The starting design was a nanobody that sat against a nitroreductase from Actinomycetes, using all three of its CDR loops and part of its framework.

Target sequence: MTKLRNSWLWLLKNTLNRLTAKLARSGHGPFCLVRHVGRKSGRVYETPIIVAAAPGGFVAELTYGENVNWYRNIVAAGGCELVVGGATHTVTGIDRYPADAGRRAFGFPAVLVLRLLRRNEFRLLRTSD

Starting nanobody: QVQLVESGGGLVQAGGSLRLSCAASGSLKNVLLMGWYRQAPGKQRELVAAIRLNGNIDYADSVKGRFTLSRDNAKNTVYLQMNSLKPEDTAVYYCNVIRGGEYWGQGTQVTVSS

A model of the two together, with the target as the first chain:
């Protein structure tokens, strides 16, 4: 039972991630696409995330912390590309962002959900625009 | 679209040197990654050397100390200087650039005879 459920959840996650990436690439839906380079492989990967506009770039919330591959890759490379609304931005800096300001950057009603779920880990992805 | 044209491959004796060039049709500023991969017959394509967005250069362990990656932004060209070549360096070498997409050259053959 557990093996079948885990396999089914894995298939759903991978299918949803591929669909979400396709929508983000086209500029549809709430997701942007982080294009990041593997730390050892040098291969490009694309990961859908949700960001909010902010002065100097975009704010991201680290739902799964700093140890996820996309975040580790962009830190190691010193940046990434973000596809937001179909437009590609080059990120050249990654800064810690205050939690209260980070939650507010996502606007109403997301700010309330982020507060209720006690989301505190935000980063500013500074663009070179 | 970025087009990449490799040159400088060929046949060389073990211990010899070659310099590979990769000319890009557009600017190489702010690229996410640029560098060289290689693929020997029957093997998977592997990273040889790459310059990352922050300017750090990574080399495969097998080529450290022998290969040097550099770039000339004015000429939009990436170079791979290959010294102390060994027969196991024999492969097709591919230039790779990641900027708004992933771009590859057609490859240049490097053959190192014993």
């Amino acid at each position: 039972m557990t093996k079948l459920r885990n396999s089914w959840l894995w298939l759903l996650k991978n299918t949803l991630n591929r669909l979400t990436a396709k929508l983000a690439r086209s500029g549809h839906g709430p997701f942007c696409l982080v294009r990041h380079v593997g730390r050892k492989s040098g291969r490009v990967y694309e990961t859908p995330i949700i960001v909010a506009a902010a002065p100097g770039g975009f704010v991201a919330e680290l739902t799964y912390g700093e140890n996820v591959n996309w975040y580790r890759n962009i830190v190691a490379a010193g940046g990434c590309e973000l596809v937001v609304g179909g437009a590609t931005h080059t990120v050249t800096g990654i800064d810690r962002y205050p939690a209260d300001a980070g939650r507010r950057a996502f606007g109403f009603p997301a700010v309330l959900v982020l507060r209720l779920l006690r989301r505190n880990e935000f980063r500013l992805l500074r663009t070179s625009d | 679209q970025v087009q990449l044209v490799e040159s400088g491959g060929g046949l060389v004796q073990a211990g010899g040197s070659l310099r590979l060039s990769c000319a890009a049709s557009g600017s190489l500023k702010n690229v996410l990654l640029m560098g060289w991969y290689r693929q020997a017959p029957g093997k998977q394509r592997e990273l040889v050397a790459a310059i990352r967005l922050n300017g750090n250069i990574d080399y495969a362990d097998s080529v450290k100390g022998r290969f040097t990656l550099s770039r000339d932004n004015a000429k939009n060209t990436v170079y791979l200087q290959m010294n102390s070549l060994k027969p196991e360096d024999t492969a097709v070498y591919y230039c790779n650039v990641i900027r708004g997409g992933e771009y590859w050259g057609q490859g240049t053959q490097v053959t190192v005879s014993s």

All structures and effects on binding here are predictions, not measurements, and may be mistaken. Residues are numbered sequentially along each chain, not by an antibody scheme.

In CDR1, L32 lay against target R35, V37 and C80, with L33 beside target V37 and G42. Framework Y37 and the CDR2 residues R52 and N54 hydrogen-bonded to the backbone of the target's loops and a helix end, while L53 rested on target G79. In CDR3, I98 met target V44, and the backbone of G100 bonded to target E81.

The first candidate changed L to M at position 33 and E to Y at position 102, where the glutamate only grazed target V44. It ranked level with the start, which remained the current lead. Y102 settled against target V44, while M33 kept target V37 but lost G42, so a small gain may have offset a small loss.

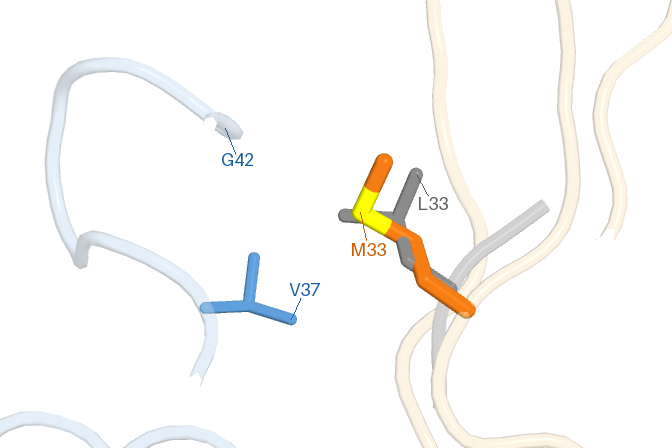
L to M at position 33 near target V37 and G42, with the old side chain gray, the new one orange and the target's residues blue. Dashes in these pictures mark polar contacts in a single prediction; only those that persist from model to model count as bonds in the text.

Next came L to Y at position 32, replacing the leucine that lay on target R35, V37 and C80. This edit was predicted to weaken binding greatly, and the model could no longer place the nanobody reliably. A rigid phenol ring was probably too bulky for the site.

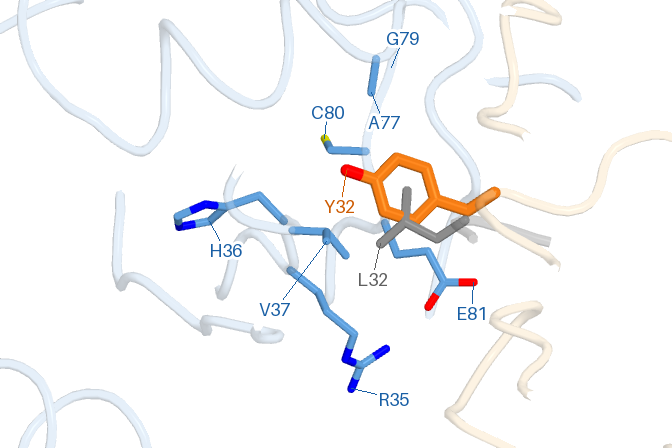
L to Y at position 32, among target R35, H36, V37, A77 and G79 to E81.

The same leucine was replaced by a ring without the hydroxyl, L to F at position 32. The candidate ranked far worse, again with an uncertain placement. This suggested that the difficulty lay in the ring's size and shape more than in tyrosine's polarity.

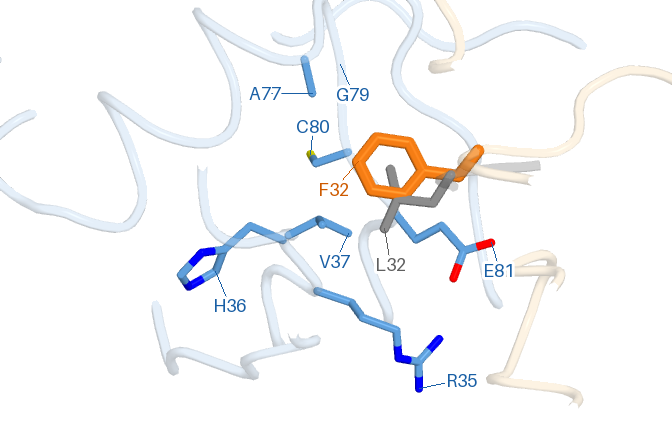
L to F at position 32, with target R35, H36, V37, A77 and G79 to E81.

Another candidate shortened the residue beside target V37 and G42, L to V at position 33, and the one on target V44, I to V at position 98. The pair was computed to be neutral and was not kept. V33 still reached target V37, V98 still met target V44, and binder R52 gained contact with target A77. Smaller hydrophobic groups apparently sufficed.

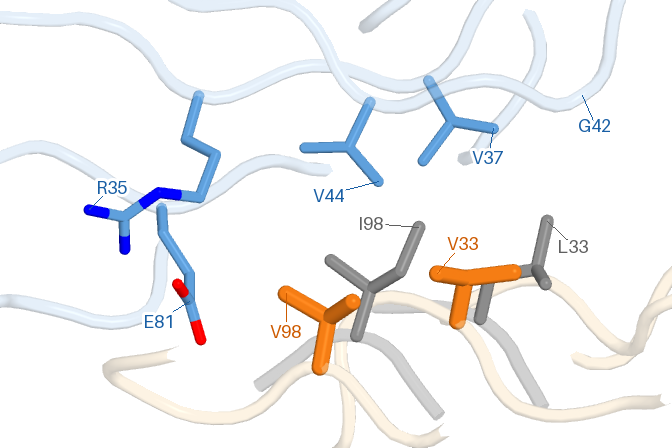
L to V at position 33 and I to V at position 98, near target R35, V37, G42, V44 and E81.

In CDR3, R to S at position 99 was combined with G to N at position 100. The arginine had brushed target E81, to which the glycine's backbone bonded. The combination was computed to be strongly unfavorable and gave no dependable pose. Losing a positive charge near the glutamate may have mattered, but the edits were not separated.

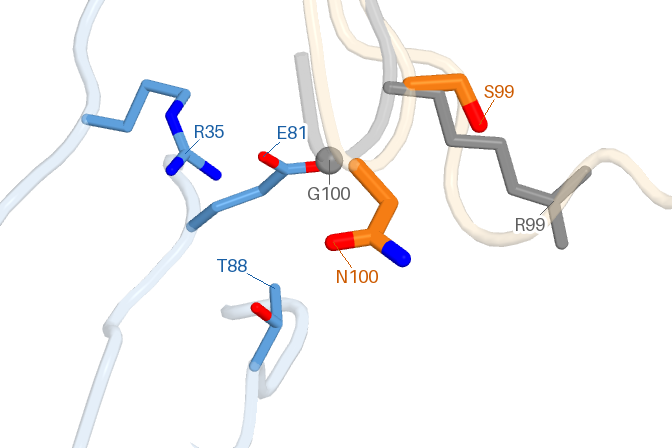
R to S at position 99 and G to N at position 100, laid onto the earlier design's pose by target R35, E81 and T88.

The next candidate paired L to W at position 33, beside target V37 and G42, with N to Q at position 54. That asparagine had bonded to the backbone of target A76 and A77 and lain against G78. The design ranked far worse, with its placement unresolved. Tryptophan could have crowded the interface, or the longer glutamine could have overshot its partner.

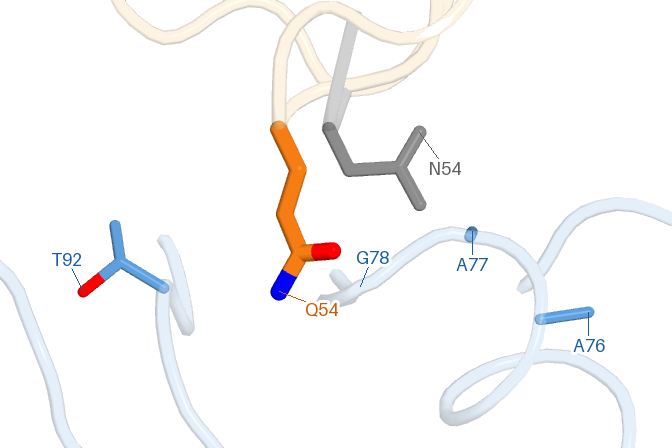
N to Q at position 54, beside target A76, A77, G78 and T92.

R to S at position 52 replaced the arginine that bonded to the backbone of target G38 and R39. Binding was predicted to weaken, and no reliable pose emerged. Arginine can donate hydrogen bonds to backbone carbonyls at a distance, and serine was presumably too short to do so.

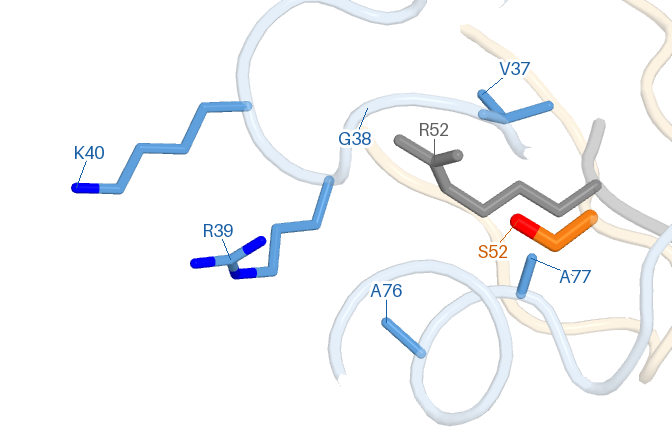
R to S at position 52, facing target V37 to K40, A76 and A77.

In CDR1, N to L at position 30 altered a residue in slight contact with target T90 and S128. This candidate ranked better and became the current lead. L30 rested against target T90, whose methyl group plausibly suited a hydrophobic neighbor more than an amide.

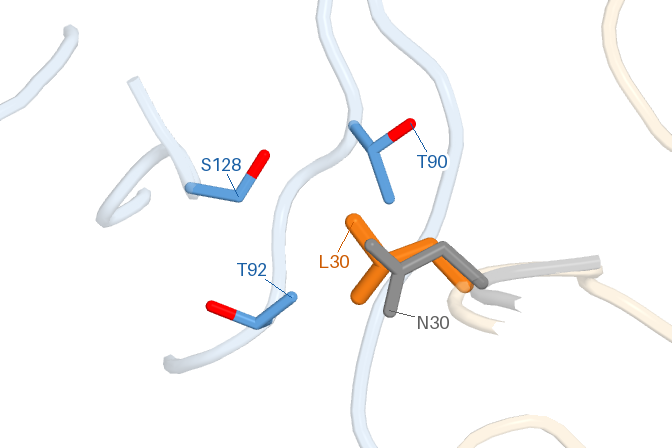
N to L at position 30, near target T90, T92 and S128.

On that background, D to N at position 58, which had no steady contact, was joined by R to K at position 99, at the fringe of target E81. The ranking scarcely moved, and the lead stood. N58 grazed target R39, K99 stayed near target E81, and L53 gained target T90. However, L30 left T90, L33 left target G42, and binder Y37 lost a bond to the backbone of target S41. Gains and losses may have cancelled.

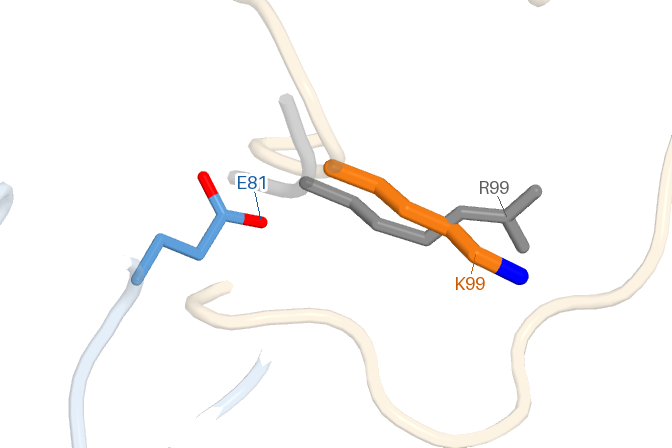
R to K at position 99, next to target E81.

R to K at position 99 was then tried with G to N at position 100, both facing target E81. Predicted binding was essentially unchanged, and neither edit was kept. N100 preserved the backbone bond and added a hydrogen bond and packing with target T88, while N54 lost target G78. Asparagine could therefore fit here, which cast more suspicion on serine 99 in the earlier pairing.

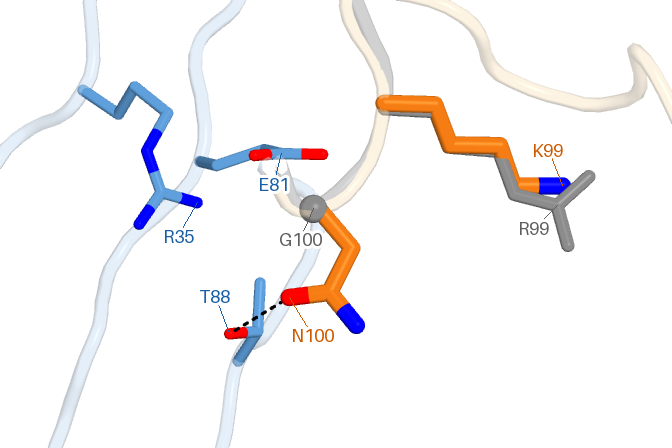
R to K at position 99 and G to N at position 100, with target R35, E81 and T88.

The following candidate made L to G at position 30, on target T90, and R to L at position 52, at the backbone of target G38 and R39. These edits were computed to be highly unfavorable, leaving the pose in doubt. Glycine offered no side chain for packing and leucine's could form no hydrogen bonds, so both may have contributed.

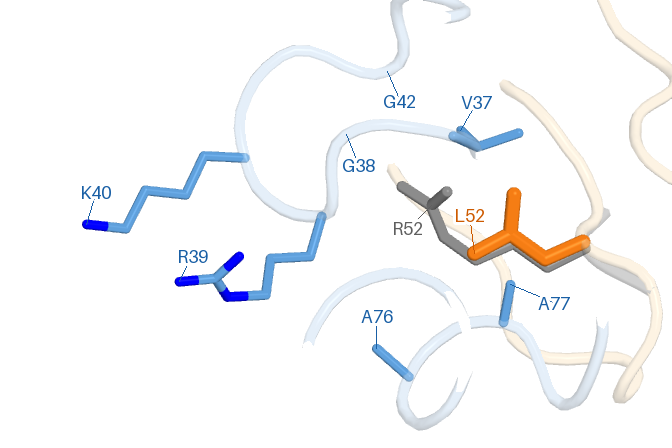
R to L at position 52, near target V37 to K40, G42, A76 and A77.

N to D at position 56, which lightly touched target A76, came with G to N at position 100, the backbone partner of target E81. The candidate ranked worse and could not be placed with confidence. Since N100 had been tolerated alongside K99, the new negative charge was the likelier cause, though it was never tested alone.

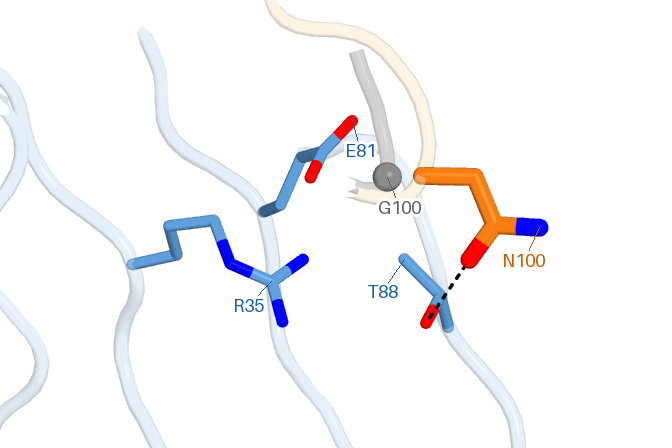
G to N at position 100, by target R35, E81 and T88.

L to Q at position 33, against target V37 and G42, was combined with R to K at position 99, near target E81. Together they were predicted to strengthen binding, and both entered the current lead. Q33 kept the leucine's contacts and added a hydrogen bond to the backbone of target G42. Binder L32 exchanged target E81 for H36, R52 gained target A77, and L53 gained target T90. K99 still only skimmed E81, so glutamine's mix of packing and bonding seemed the better explanation, although it was not isolated.

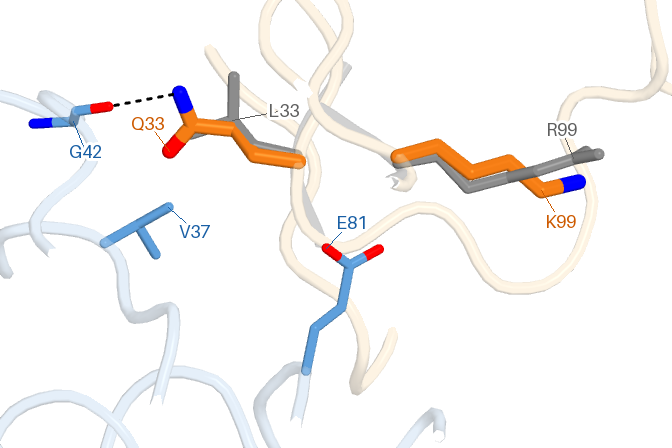
L to Q at position 33 and R to K at position 99, with target V37, G42 and E81.

D to N at position 58 was then made alone, replacing an aspartate that still lacked a steady partner. It was computed to be favorable and was carried forward. N58 bonded to the backbone of target R39 and K40, and L53 reached target T92. An amide can donate hydrogen bonds, which a carboxylate cannot. The same edit had brought no gain in its earlier pairing, so its value may have depended on Q33 helping to seat this loop.

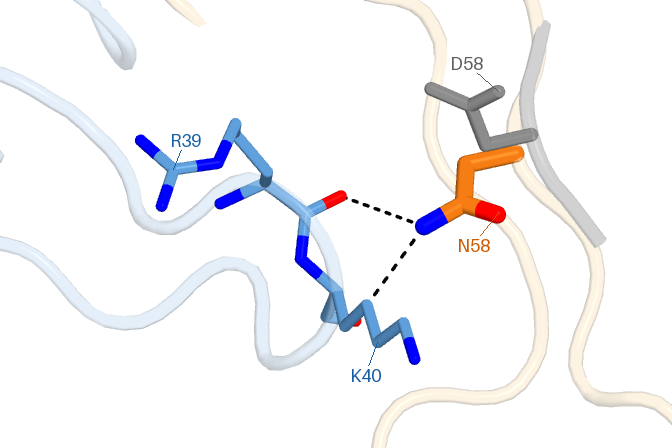
D to N at position 58, beside target R39 and K40.

Next, V to A at position 31, with no lasting target contact, accompanied I to V at position 98, on target V44. The candidate ranked better and took over as the current lead. A31 made no steady contact either and V98 kept target V44, so the contacts did not explain the gain.

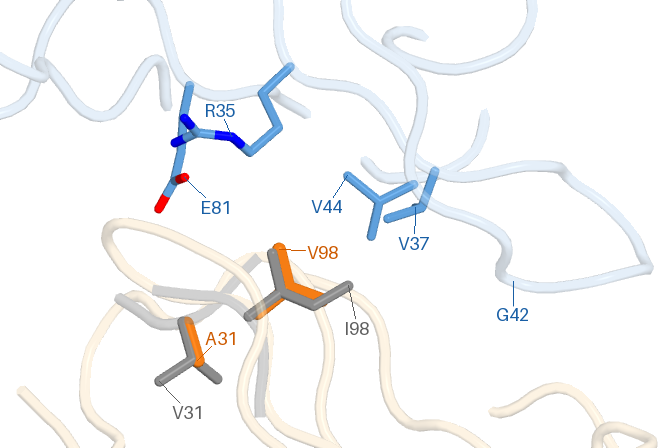
V to A at position 31 and I to V at position 98, with target R35, V37, G42, V44 and E81.

A further candidate combined L to F at position 32, on target H36, V37 and C80, with L to I at position 53. The latter leucine had lain on target G79 and T92 and shared a backbone bond with target A77. Binding was predicted to weaken sharply, and the lead was retained. F32 spread onto target A77, G79 and E81, but I53 lost its backbone bond and only grazed its neighbors. R52 and N54 gained contacts, while Q33 lost packing with target G42. The ring may have pushed the loops out of position, consistent with its earlier effect alone, and isoleucine may have added to the harm.

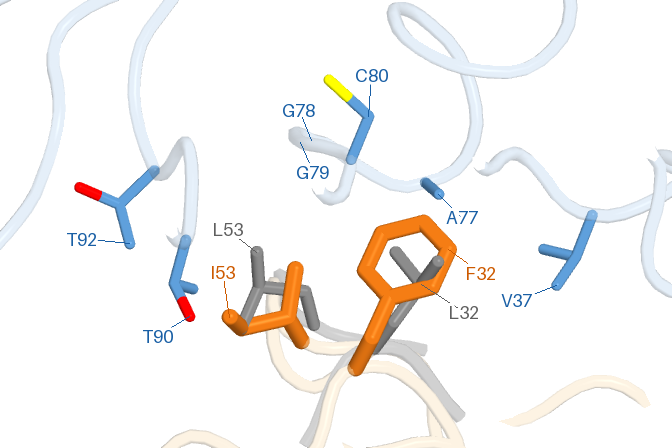
L to F at position 32 and L to I at position 53, among target V37, A77 to C80, T90 and T92.

The best design overall carried L30, A31, Q33, N58, V98 and K99. It ranked far better than the start, and its interface was predicted with confidence.

Final nanobody: QVQLVESGGGLVQAGGSLRLSCAASGSLKLALQMGWYRQAPGKQRELVAAIRLNGNINYADSVKGRFTLSRDNAKNTVYLQMNSLKPEDTAVYYCNVVKGGEYWGQGTQVTVSS

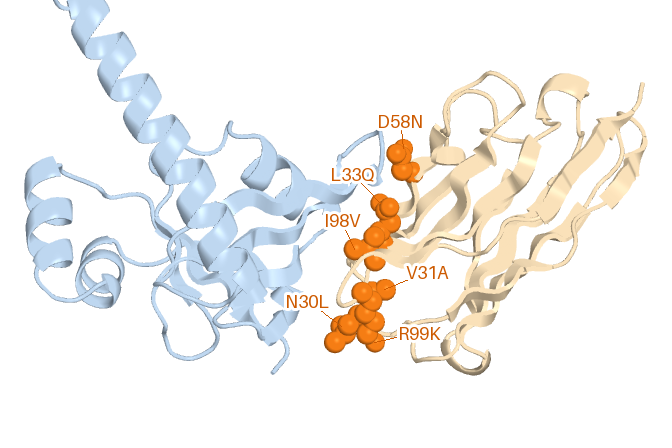
The whole final complex, with the target pale blue, the binder pale orange and the side chains that differ from the start as orange spheres.

The predictions favored a binder that hydrogen-bonded to the target's exposed backbone. Q33, Y37, R52 and N58 did this along the target loop from G38 to G42, and L53 and N54 did so at target A76 and A77. Position 52 called for a long donor, position 58 for a neutral amide, and position 33 for a side chain able both to pack and to bond.

Around these bonds, the predictions favored modest aliphatic groups: leucine at 32 against target H36, V37 and C80, leucine at 53 by target G79 and T92, and valine at 98 on target V44. Leucine at 30 also helped, although its contact with target T90 was not prominent in the final interface. Near target E81, the best design kept a basic residue at 99 and the backbone bond from G100. The clearest things to avoid were aromatic rings at 32 and the loss of R52. W33, I53, Q54, D56, S99 and G30 were also suspect, but each appeared only alongside another edit.